A phenylalanine sat in the middle of the site, on a strand whose backbone was available for pairing, with charged residues toward either end. The target was a bacterial O-acetyl-ADP-ribose deacetylase (regulator of RNase III) containing a Macro domain, and the binder was a 63-residue minibinder. All structures and binding effects here were predicted by computation, and none was measured.

Target sequence: MIRFIGFGNIFKLEGVSNYAHGCNCAGAMGRGIALEFKSKFPKMYDAYKALCRQNDFNLGDVFAYDYEDGVVFNLGTQKTWRTKADYKAIEKSLNNMLELCVRKKIYHVALPRIGAGLGGADWNKVKLIIHKVASSFEDVNIYVVENYKDVYLTQEKIKIA

Starting binder: MSFYDEEERAVLARLVERLLREGVDPEEVAAAMRVMVVRPDGRRVILAPSSRRVRRVLRRLER

Folding the sequences together gives this model.
Amino acid sequence: MIRFIGFGNIFKLEGVSNYAHGCNCAGAMGRGIALEFKSKFPKMYDAYKALCRQNDFNLGDVFAYDYEDGVVFNLGTQKTWRTKADYKAIEKSLNNMLELCVRKKIYHVALPRIGAGLGGADWNKVKLIIHKVASSFEDVNIYVVENYKDVYLTQEKIKIA
Amino acid sequence: MSFYDEEERAVLARLVERLLREGVDPEEVAAAMRVMVVRPDGRRVILAPSSRRVRRVLRRLER
Repeated sequence: MIRFIGFGNIFKLEGVSNYAHGCNCAGAMGRGIALEFKSKFPKMYDAYKALCRQNDFNLGDVFAYDYEDGVVFNLGTQKTWRTKADYKAIEKSLNNMLELCVRKKIYHVALPRIGAGLGGADWNKVKLIIHKVASSFEDVNIYVVENYKDVYLTQEKIKIA
Repeated sequence: MSFYDEEERAVLARLVERLLREGVDPEEVAAAMRVMVVRPDGRRVILAPSSRRVRRVLRRLER
């Protein structure tokens, strides 16, 4: 199941403690929501940077960080922070993330916009990719927060969003 | 069931044992732990265990 939420904070959705976001493969989390991921999960950022430095995190790859209360999925969607997001990498990383979710019994994942902003991807095309990939993983609830607003959303409010 | 399957736990245990044998500090071992799986599409899925899960493996290796 997939839900698009017009305004909200991916970190403040009731009952959702697993998150994904698009990452470059060069080891930078300096802008937008990437900076919030770096701030909230500094040990994750250190590991991500080390993987990039050793060329172990590339387009289409998934780095899943177990932060004890949930998992953060770092999706390899851009080669560098300057390059356009790669639609095939978005699709492959999302598919590999969702396969991992099924195997690890992770049923709720929140996403911001992936590949938009500095990534330069057409958000409407990315949404179509998310729909396509998610169609094979009906047991995973995907919450896509399109625009940031610092509010806590209950499950009741998520259902009507 | 455990977040990590038996194969993943075996990979983690072998890496922990190797790093400890090489003299790496236990806290640095915990920070470096990861399991890497190559998917059929050729992409990597890299899983980093929590500090609690790594410490459980470390305690099993200490006798």

That phenylalanine was the target's Phe63. The binder's second strand ran alongside it, with Arg44, Ile46 and Ala48 making backbone hydrogen bonds to the target's Val62, Ala64 and Asp66. Each mutant was built on the best design so far and compared with it.

## Mutant 1: positions 5 and 53

According to the model, D5Y+R53D likely diminished binding. The binder's Asp5, in a loop, had only grazed the target's Lys104, while Arg53 in the third helix had formed a salt bridge with the target's Asp66. The mutant had no reliable placement. An aspartate facing Asp66 could have turned attraction into repulsion, though the tyrosine may also have contributed.

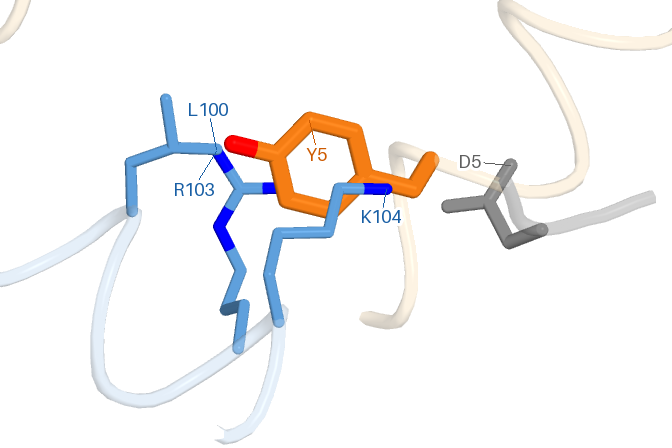
D5Y laid onto the earlier pose, with the old side chain gray, the new one orange and the target's Leu100, Arg103 and Lys104 blue. In every panel, a dashed line is a polar contact in that particular model; the discussion ignores those that don't recur across predictions.

## Mutant 2: positions 43 and 44

The binder bearing R43F+R44K was predicted to engage the target about as tightly as the starting design, which was retained. On the second strand, Phe43 lay against the target's Leu59, Gly60 and Lys92, without arginine's hydrogen bond to the Leu59 backbone. Lys44 kept the strand pairing and took Asp61 as its salt-bridge partner in place of Asp56, but lost the bond to the Asn55 backbone. Gains and losses apparently balanced.

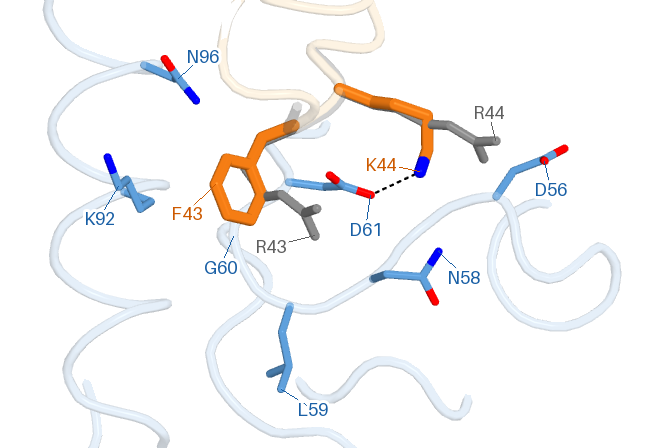
R43F+R44K among the target's Asp56, Leu59, Gly60, Asp61 and Lys92.

## Mutant 3: positions 3 and 45

If tested, F3Y+V45Q would be expected to come out behind the starting design. The binder's Phe3 had rested on the target's Asp66, Val71 and Lys104, and Val45 had lightly touched Val62, Asn96 and Leu100. The model could not settle on a complex. Both changes put polar groups into partly nonpolar surroundings, which may have been costly.

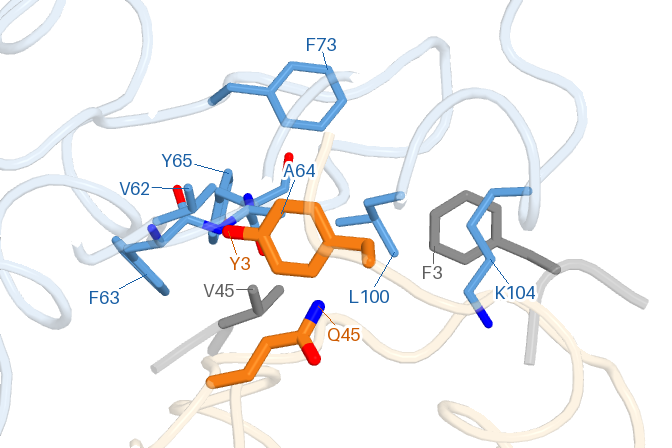
F3Y+V45Q laid onto the earlier pose, near the target's Val62, Ala64, Leu100 and Lys104.

## Mutant 4: position 13

A13R was modelled as a probable impairment. Ala13, in the binder's first helix, had made no consistent contact with the target, yet the arginine version could not be placed with confidence. The contacts did not explain this.

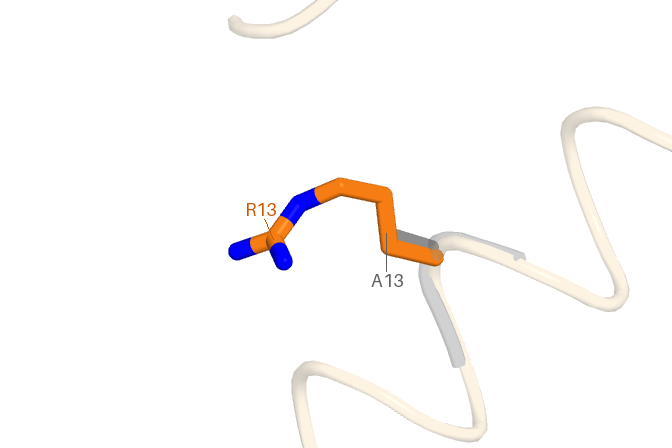
A13R, with no target residue near enough to draw.

## Mutant 5: position 34

For R34E, the computed change in binding was essentially none, and it was not kept. The binder's loop residue Arg34 had leaned on the target's Leu51, whereas the glutamate found no lasting partner. The binder shifted, bringing its Val35 onto the target's Phe63 while Met36 left Asp56 and Arg39 left Asn96 and Glu99. The new nonpolar contact may have offset those losses.

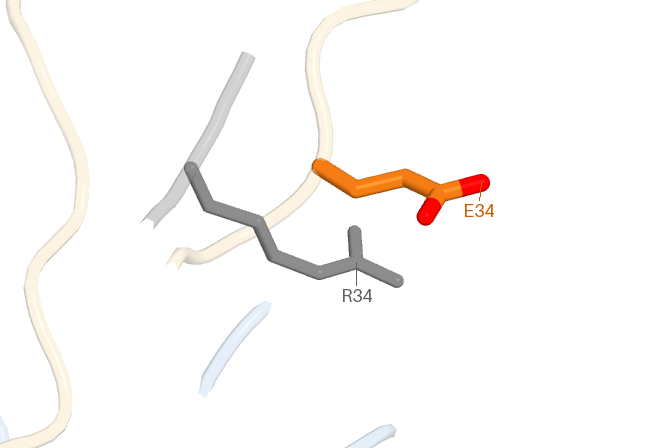
R34E, with the old binder laid onto the new pose and no target residue near enough to draw.

## Mutant 6: positions 39 and 46

The model indicated that R39S+I46V likely weakened binding, and it offered no dependable pose. Arg39, on the binder's first strand, had touched the target's Asn96 and formed a salt bridge with Glu99. Ile46 had covered the target's Leu51 and Phe63. Serine removed the charge and valine trimmed the nonpolar cover, and either could have mattered.

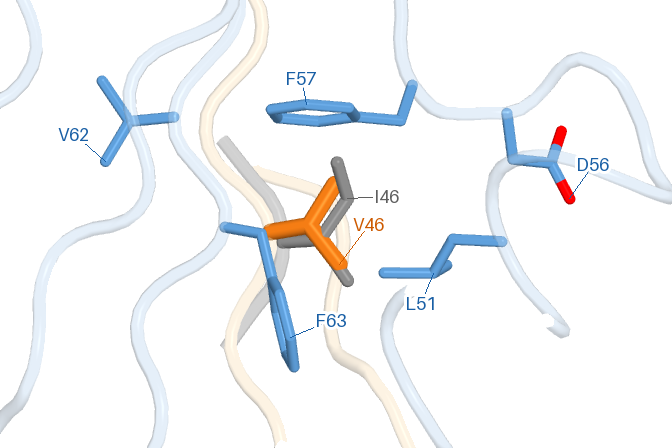
I46V beside the target's Leu51, Phe57 and Phe63.

## Mutant 7: positions 43 and 45

The binder bearing R43I+V45K was predicted to hold the target less tightly than the starting design, with its placement unresolved. Isoleucine could not reproduce Arg43's hydrogen bond to the target's Leu59 backbone. Lysine replaced a small side chain beside the target's Val62 and Leu100, where a charge was plausibly unwelcome.

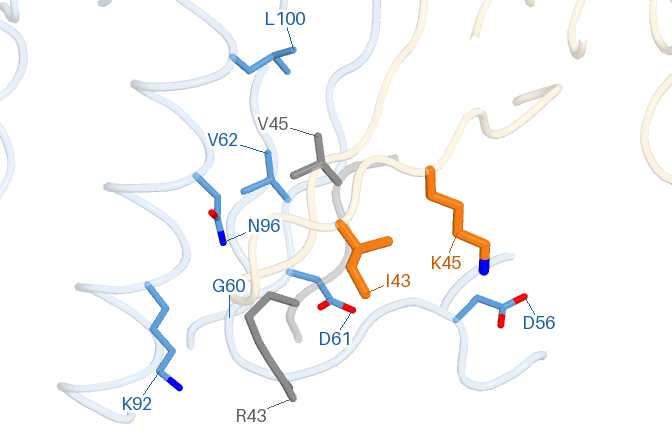
R43I+V45K laid onto the earlier pose, near the target's Gly60, Val62, Lys92 and Leu100.

## Mutant 8: positions 41 and 43

In a test, D41N+R43P would be expected to trail the starting design. The binder's Asp41, in the loop before the second strand, had hydrogen-bonded to the target's Asn96, which asparagine could in principle also do. Proline removed Arg43's side-chain contacts and might have distorted the strand. With no trustworthy pose, that remained conjecture.

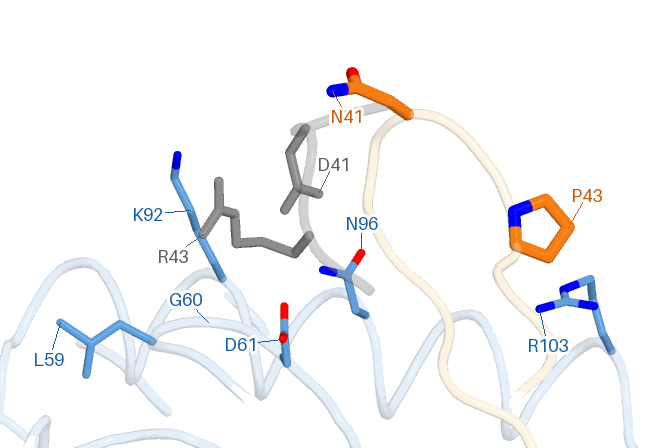
D41N+R43P laid onto the earlier pose, near the target's Leu59, Gly60, Lys92 and Asn96.

## Mutant 9: positions 45 and 47

V45T+L47E was a probable setback in the model, which found no convincing arrangement. Both strand residues had made only glancing contacts, Val45 with the target's Val62, Asn96 and Leu100, and Leu47 with Ala64 and Lys104. Every polar replacement of Val45 had now accompanied a predicted loss. This suggested a need for nonpolar character, although none was tried alone.

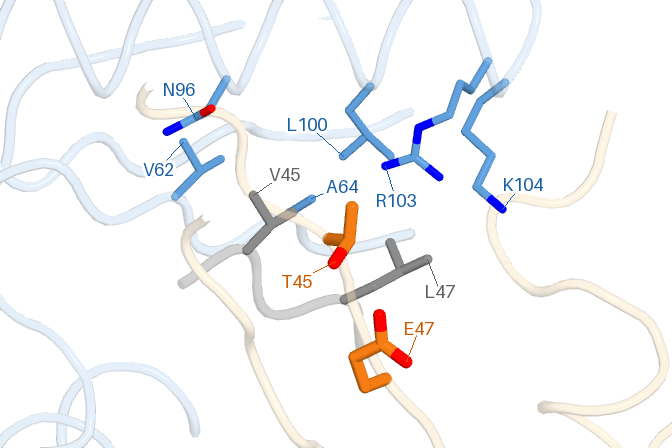
V45T+L47E laid onto the earlier pose, near the target's Val62, Ala64, Leu100 and Lys104.

## Mutant 10: position 43

The predicted effect of R43F alone was a decrease in binding. Arg43's contacts with the target's Leu59, Gly60 and Lys92 gave way to an uncertain pose. Since the same phenylalanine had been tolerated alongside R44K, the neighboring lysine appeared to have compensated for it.

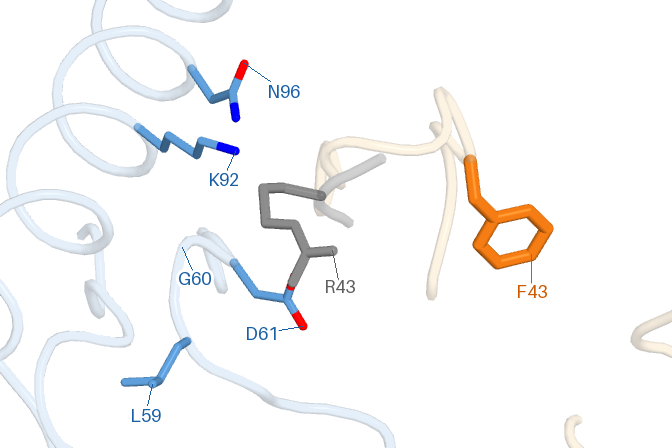
R43F laid onto the earlier pose, beside the target's Leu59, Gly60 and Lys92.

## Mutant 11: positions 4 and 46

Going by the model, Y4S+I46N likely reduced binding, and no clear complex emerged. The binder's Tyr4 had hydrogen-bonded to the target's Asp66, and serine was much shorter and lacked the ring. Asparagine put an amide where Ile46 had met the target's Leu51 and Phe63, probably a poor match for that greasy patch.

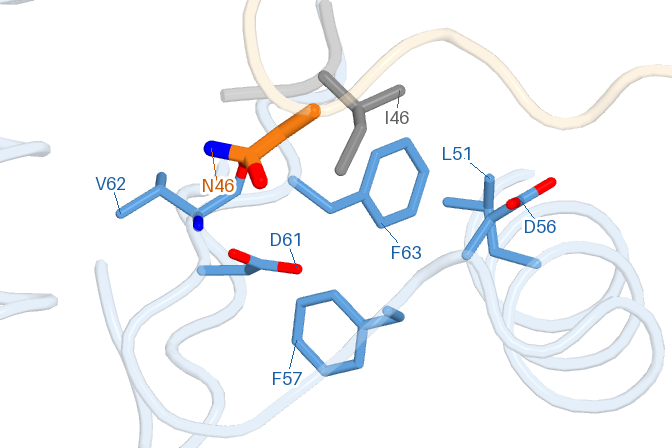
I46N beside the target's Leu51, Phe57 and Phe63.

## Mutant 12: position 39

The binder bearing R39E was computed to engage the target less tightly than the starting design, without a well-defined pose. Arg39 had sat between the target's Glu99 and Arg103, attracted to the first and sharing the charge of the second. Glutamate reversed both relationships, and the outcome suggested that the one with Glu99 weighed more.

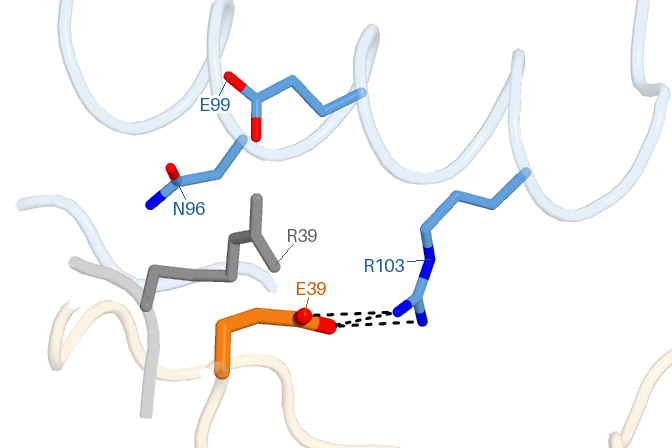
R39E near the target's Asn96, Glu99 and Arg103.

## Mutant 13: positions 4 and 50

Put to a test, Y4K+S50N should fall behind the starting design, by prediction. Lysine might have paired with the target's Asp66 in place of Tyr4, but no credible pose supported that. The binder's Ser50, just past the second strand, had nestled against the target's Asp66 and Glu68. The lost ring or crowding by asparagine could have been responsible.

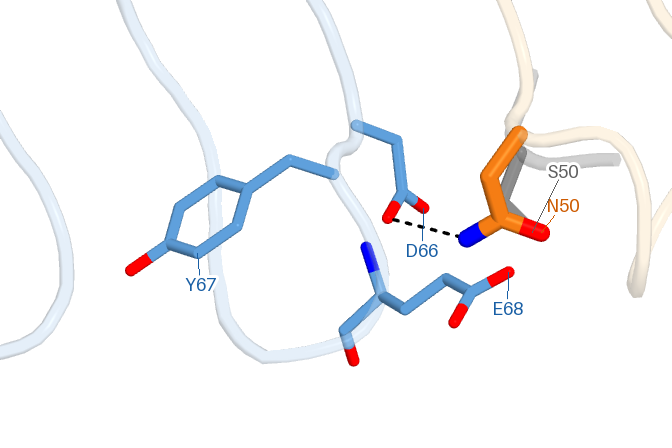
S50N beside the target's Asp66, Tyr67 and Glu68.

## Mutant 14: positions 36 and 50

M36P+S50T was computed to be a probable impairment, and the binder's position was left in doubt. Met36, on the first strand, had lain against the target's Asp56. Proline may have disrupted that strand, while threonine added a branch at Ser50's close approach to the target's Asp66 and Glu68.

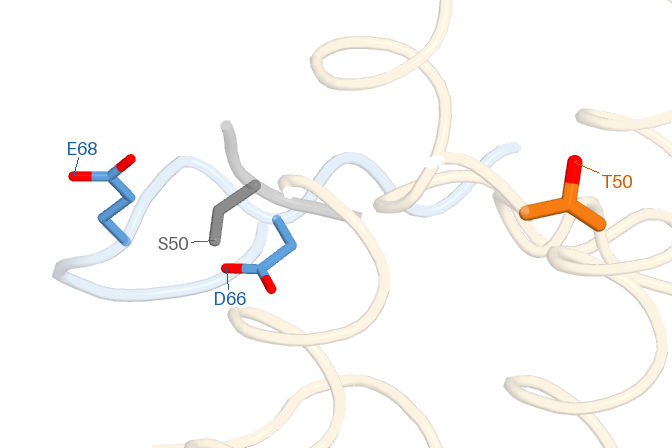
S50T laid onto the earlier pose, beside the target's Asp66 and Glu68.

## Mutant 15: positions 36 and 48

For M36F+A48S, the modelled change in binding was a decrease, with no firm pose. Phenylalanine brought a rigid ring to where Met36 had met the target's Asp56. Serine added a hydroxyl where Ala48 had sat on the target's Phe63 and Tyr65. Either might have fitted poorly.

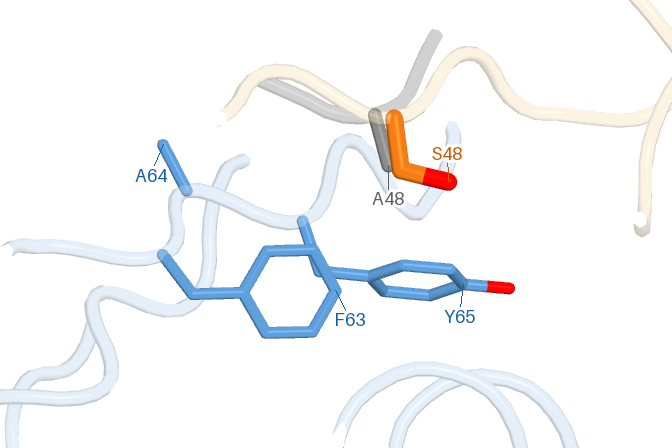
A48S beside the target's Phe63, Ala64 and Tyr65.

## Mutant 16: positions 4 and 32

According to the model, Y4F+A32R likely enhanced binding by a large margin, and it became the best design so far. Phe4 lay against the target's Asp66 where tyrosine had hydrogen-bonded to it. Position 32, in the second helix, had no regular target contact before or after. Elsewhere, the binder's Arg44 settled against Asp56 and Ser50 lost its packing on Asp66. These modest differences did not explain so large a gain, and neither change could be credited alone.

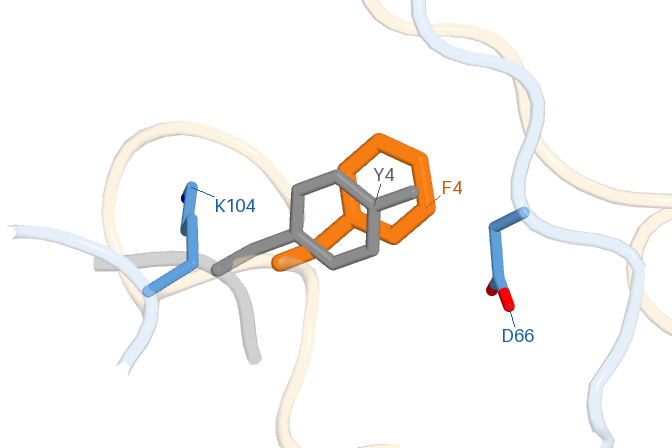
Y4F near the target's Asp66 and Lys104.

## Mutant 17: position 53

The binder bearing R53S was predicted to engage the target more tightly than the best design so far, and the change was carried forward. Arg53 had formed a salt bridge with the target's Asp66 and a backbone hydrogen bond to Glu68. Serine gave up the bridge, kept the backbone bond and hydrogen-bonded to Glu68 through its side chain as well. A short neutral donor apparently suited this acidic spot, which was also consistent with the earlier result for aspartate.

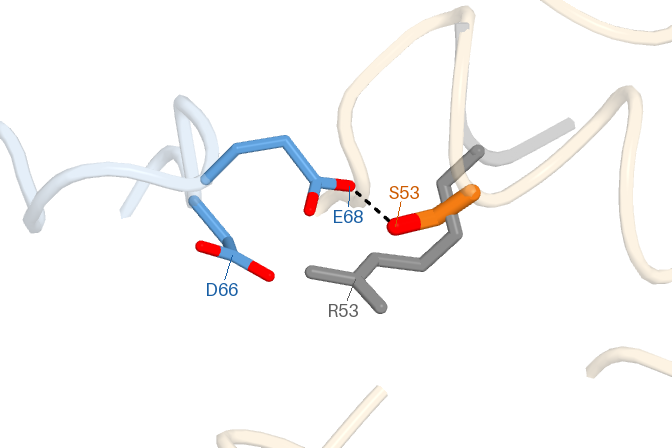
R53S beside the target's Asp66 and Glu68.

## Mutant 18: positions 36 and 43

If tested, M36L+R43K would be expected to come out ahead of the best design so far, so both changes were kept. Leu36 lost methionine's contact with the target's Asp56. Arg43 had lain on the target's Gly60, near the like-charged Lys92. The binder's Lys43 instead packed against Lys92 and Asn96, hydrogen-bonded to Asn95 and formed a salt bridge with Glu99.

The binder's Arg44 moved its salt bridge from Asp56 to Asp61, released Asn55 and gained a backbone hydrogen bond to Asn96, while Asp41 came near the like-charged Glu99. The lysine's new contacts offered a plausible explanation, but its effect was not separated from the leucine's.

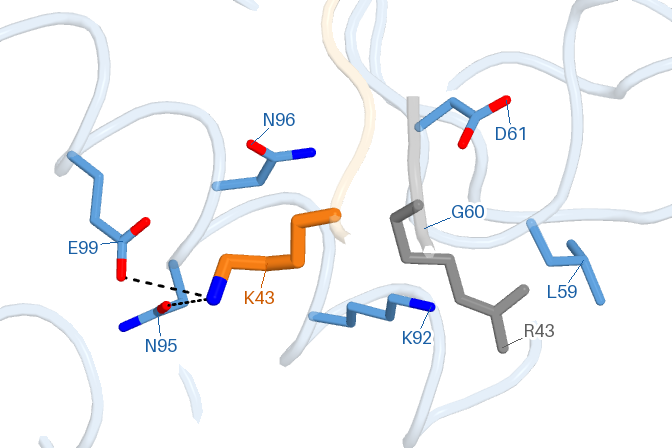
R43K among the target's Gly60, Lys92, Asn95, Asn96 and Glu99.

## Mutant 19: position 31

A31P was modelled as a probable impairment and was dropped. Ala31, in the binder's second helix, had stayed mostly clear of the target. Proline touched the target's own Lys43, and the binder's Ala48 gained contact with Tyr65. Added contacts did not explain a loss, but proline lacks a backbone amide hydrogen and may have strained the helix.

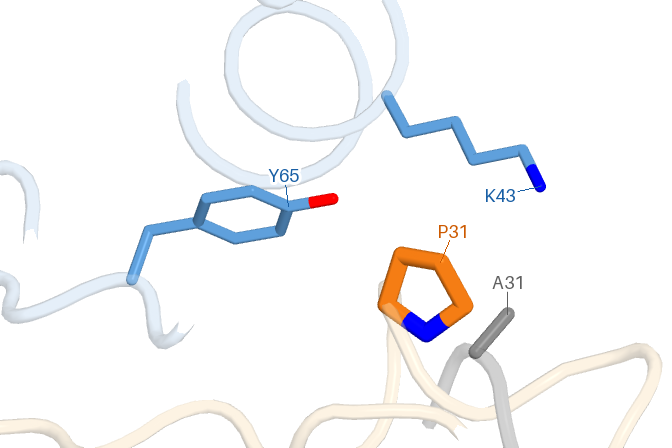
A31P near the target's Lys43 and Tyr65, with the old binder laid onto the new pose.

## The resulting design

The overall best was mutant 18, carrying Y4F+A32R+M36L+R43K+R53S. It was predicted to bind far better than the starting design, with a confidently modelled interface.

Final binder: MSFFDEEERAVLARLVERLLREGVDPEEVAARMRVLVVRPDGKRVILAPSSRSVRRVLRRLER

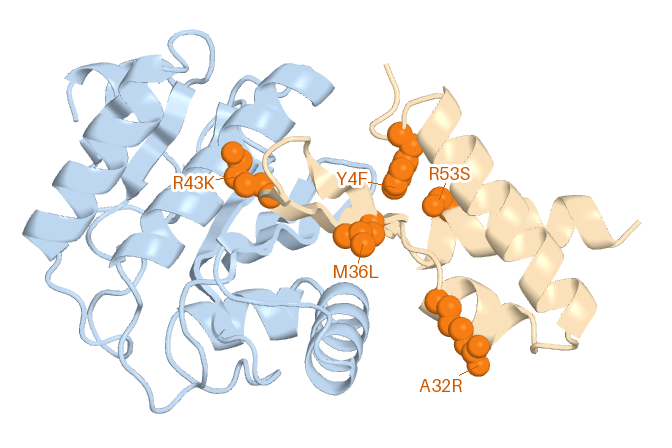
The final complex, with the target pale blue, the binder pale orange and side chains that differ from the start as orange spheres.

## What the target wanted

The predictions favored a binder strand paired through positions 44, 46 and 48 with the target's Val62, Ala64 and Asp66. Its side chains were nonpolar, with Ile46 over the target's Leu51 and Phe63, Ala48 on Phe63, and Val45 and Leu47 against Leu100. Nearby, the binder's Phe3 lay among the target's Ala64, Val71, Lys104 and Ile106, Phe4 rested on Asp66, and Glu8 paired with Lys104.

At one end, the predictions favored positive charges, with the binder's Arg39 and Lys43 facing the target's Glu99 and Arg44 facing Asp61. At the other, they favored small hydrogen-bond donors, Ser50 and Ser53, beside the target's Glu68, which also formed salt bridges with the binder's Arg52 and Arg56.

The predictions argued against glutamate at 39, arginine at 13, proline at 31 and phenylalanine at 43 without Lys44. Less certainly, because the changes came in pairs, they disfavored polar side chains at 45 through 48, larger ones at 50, aspartate at 53 and proline in either strand.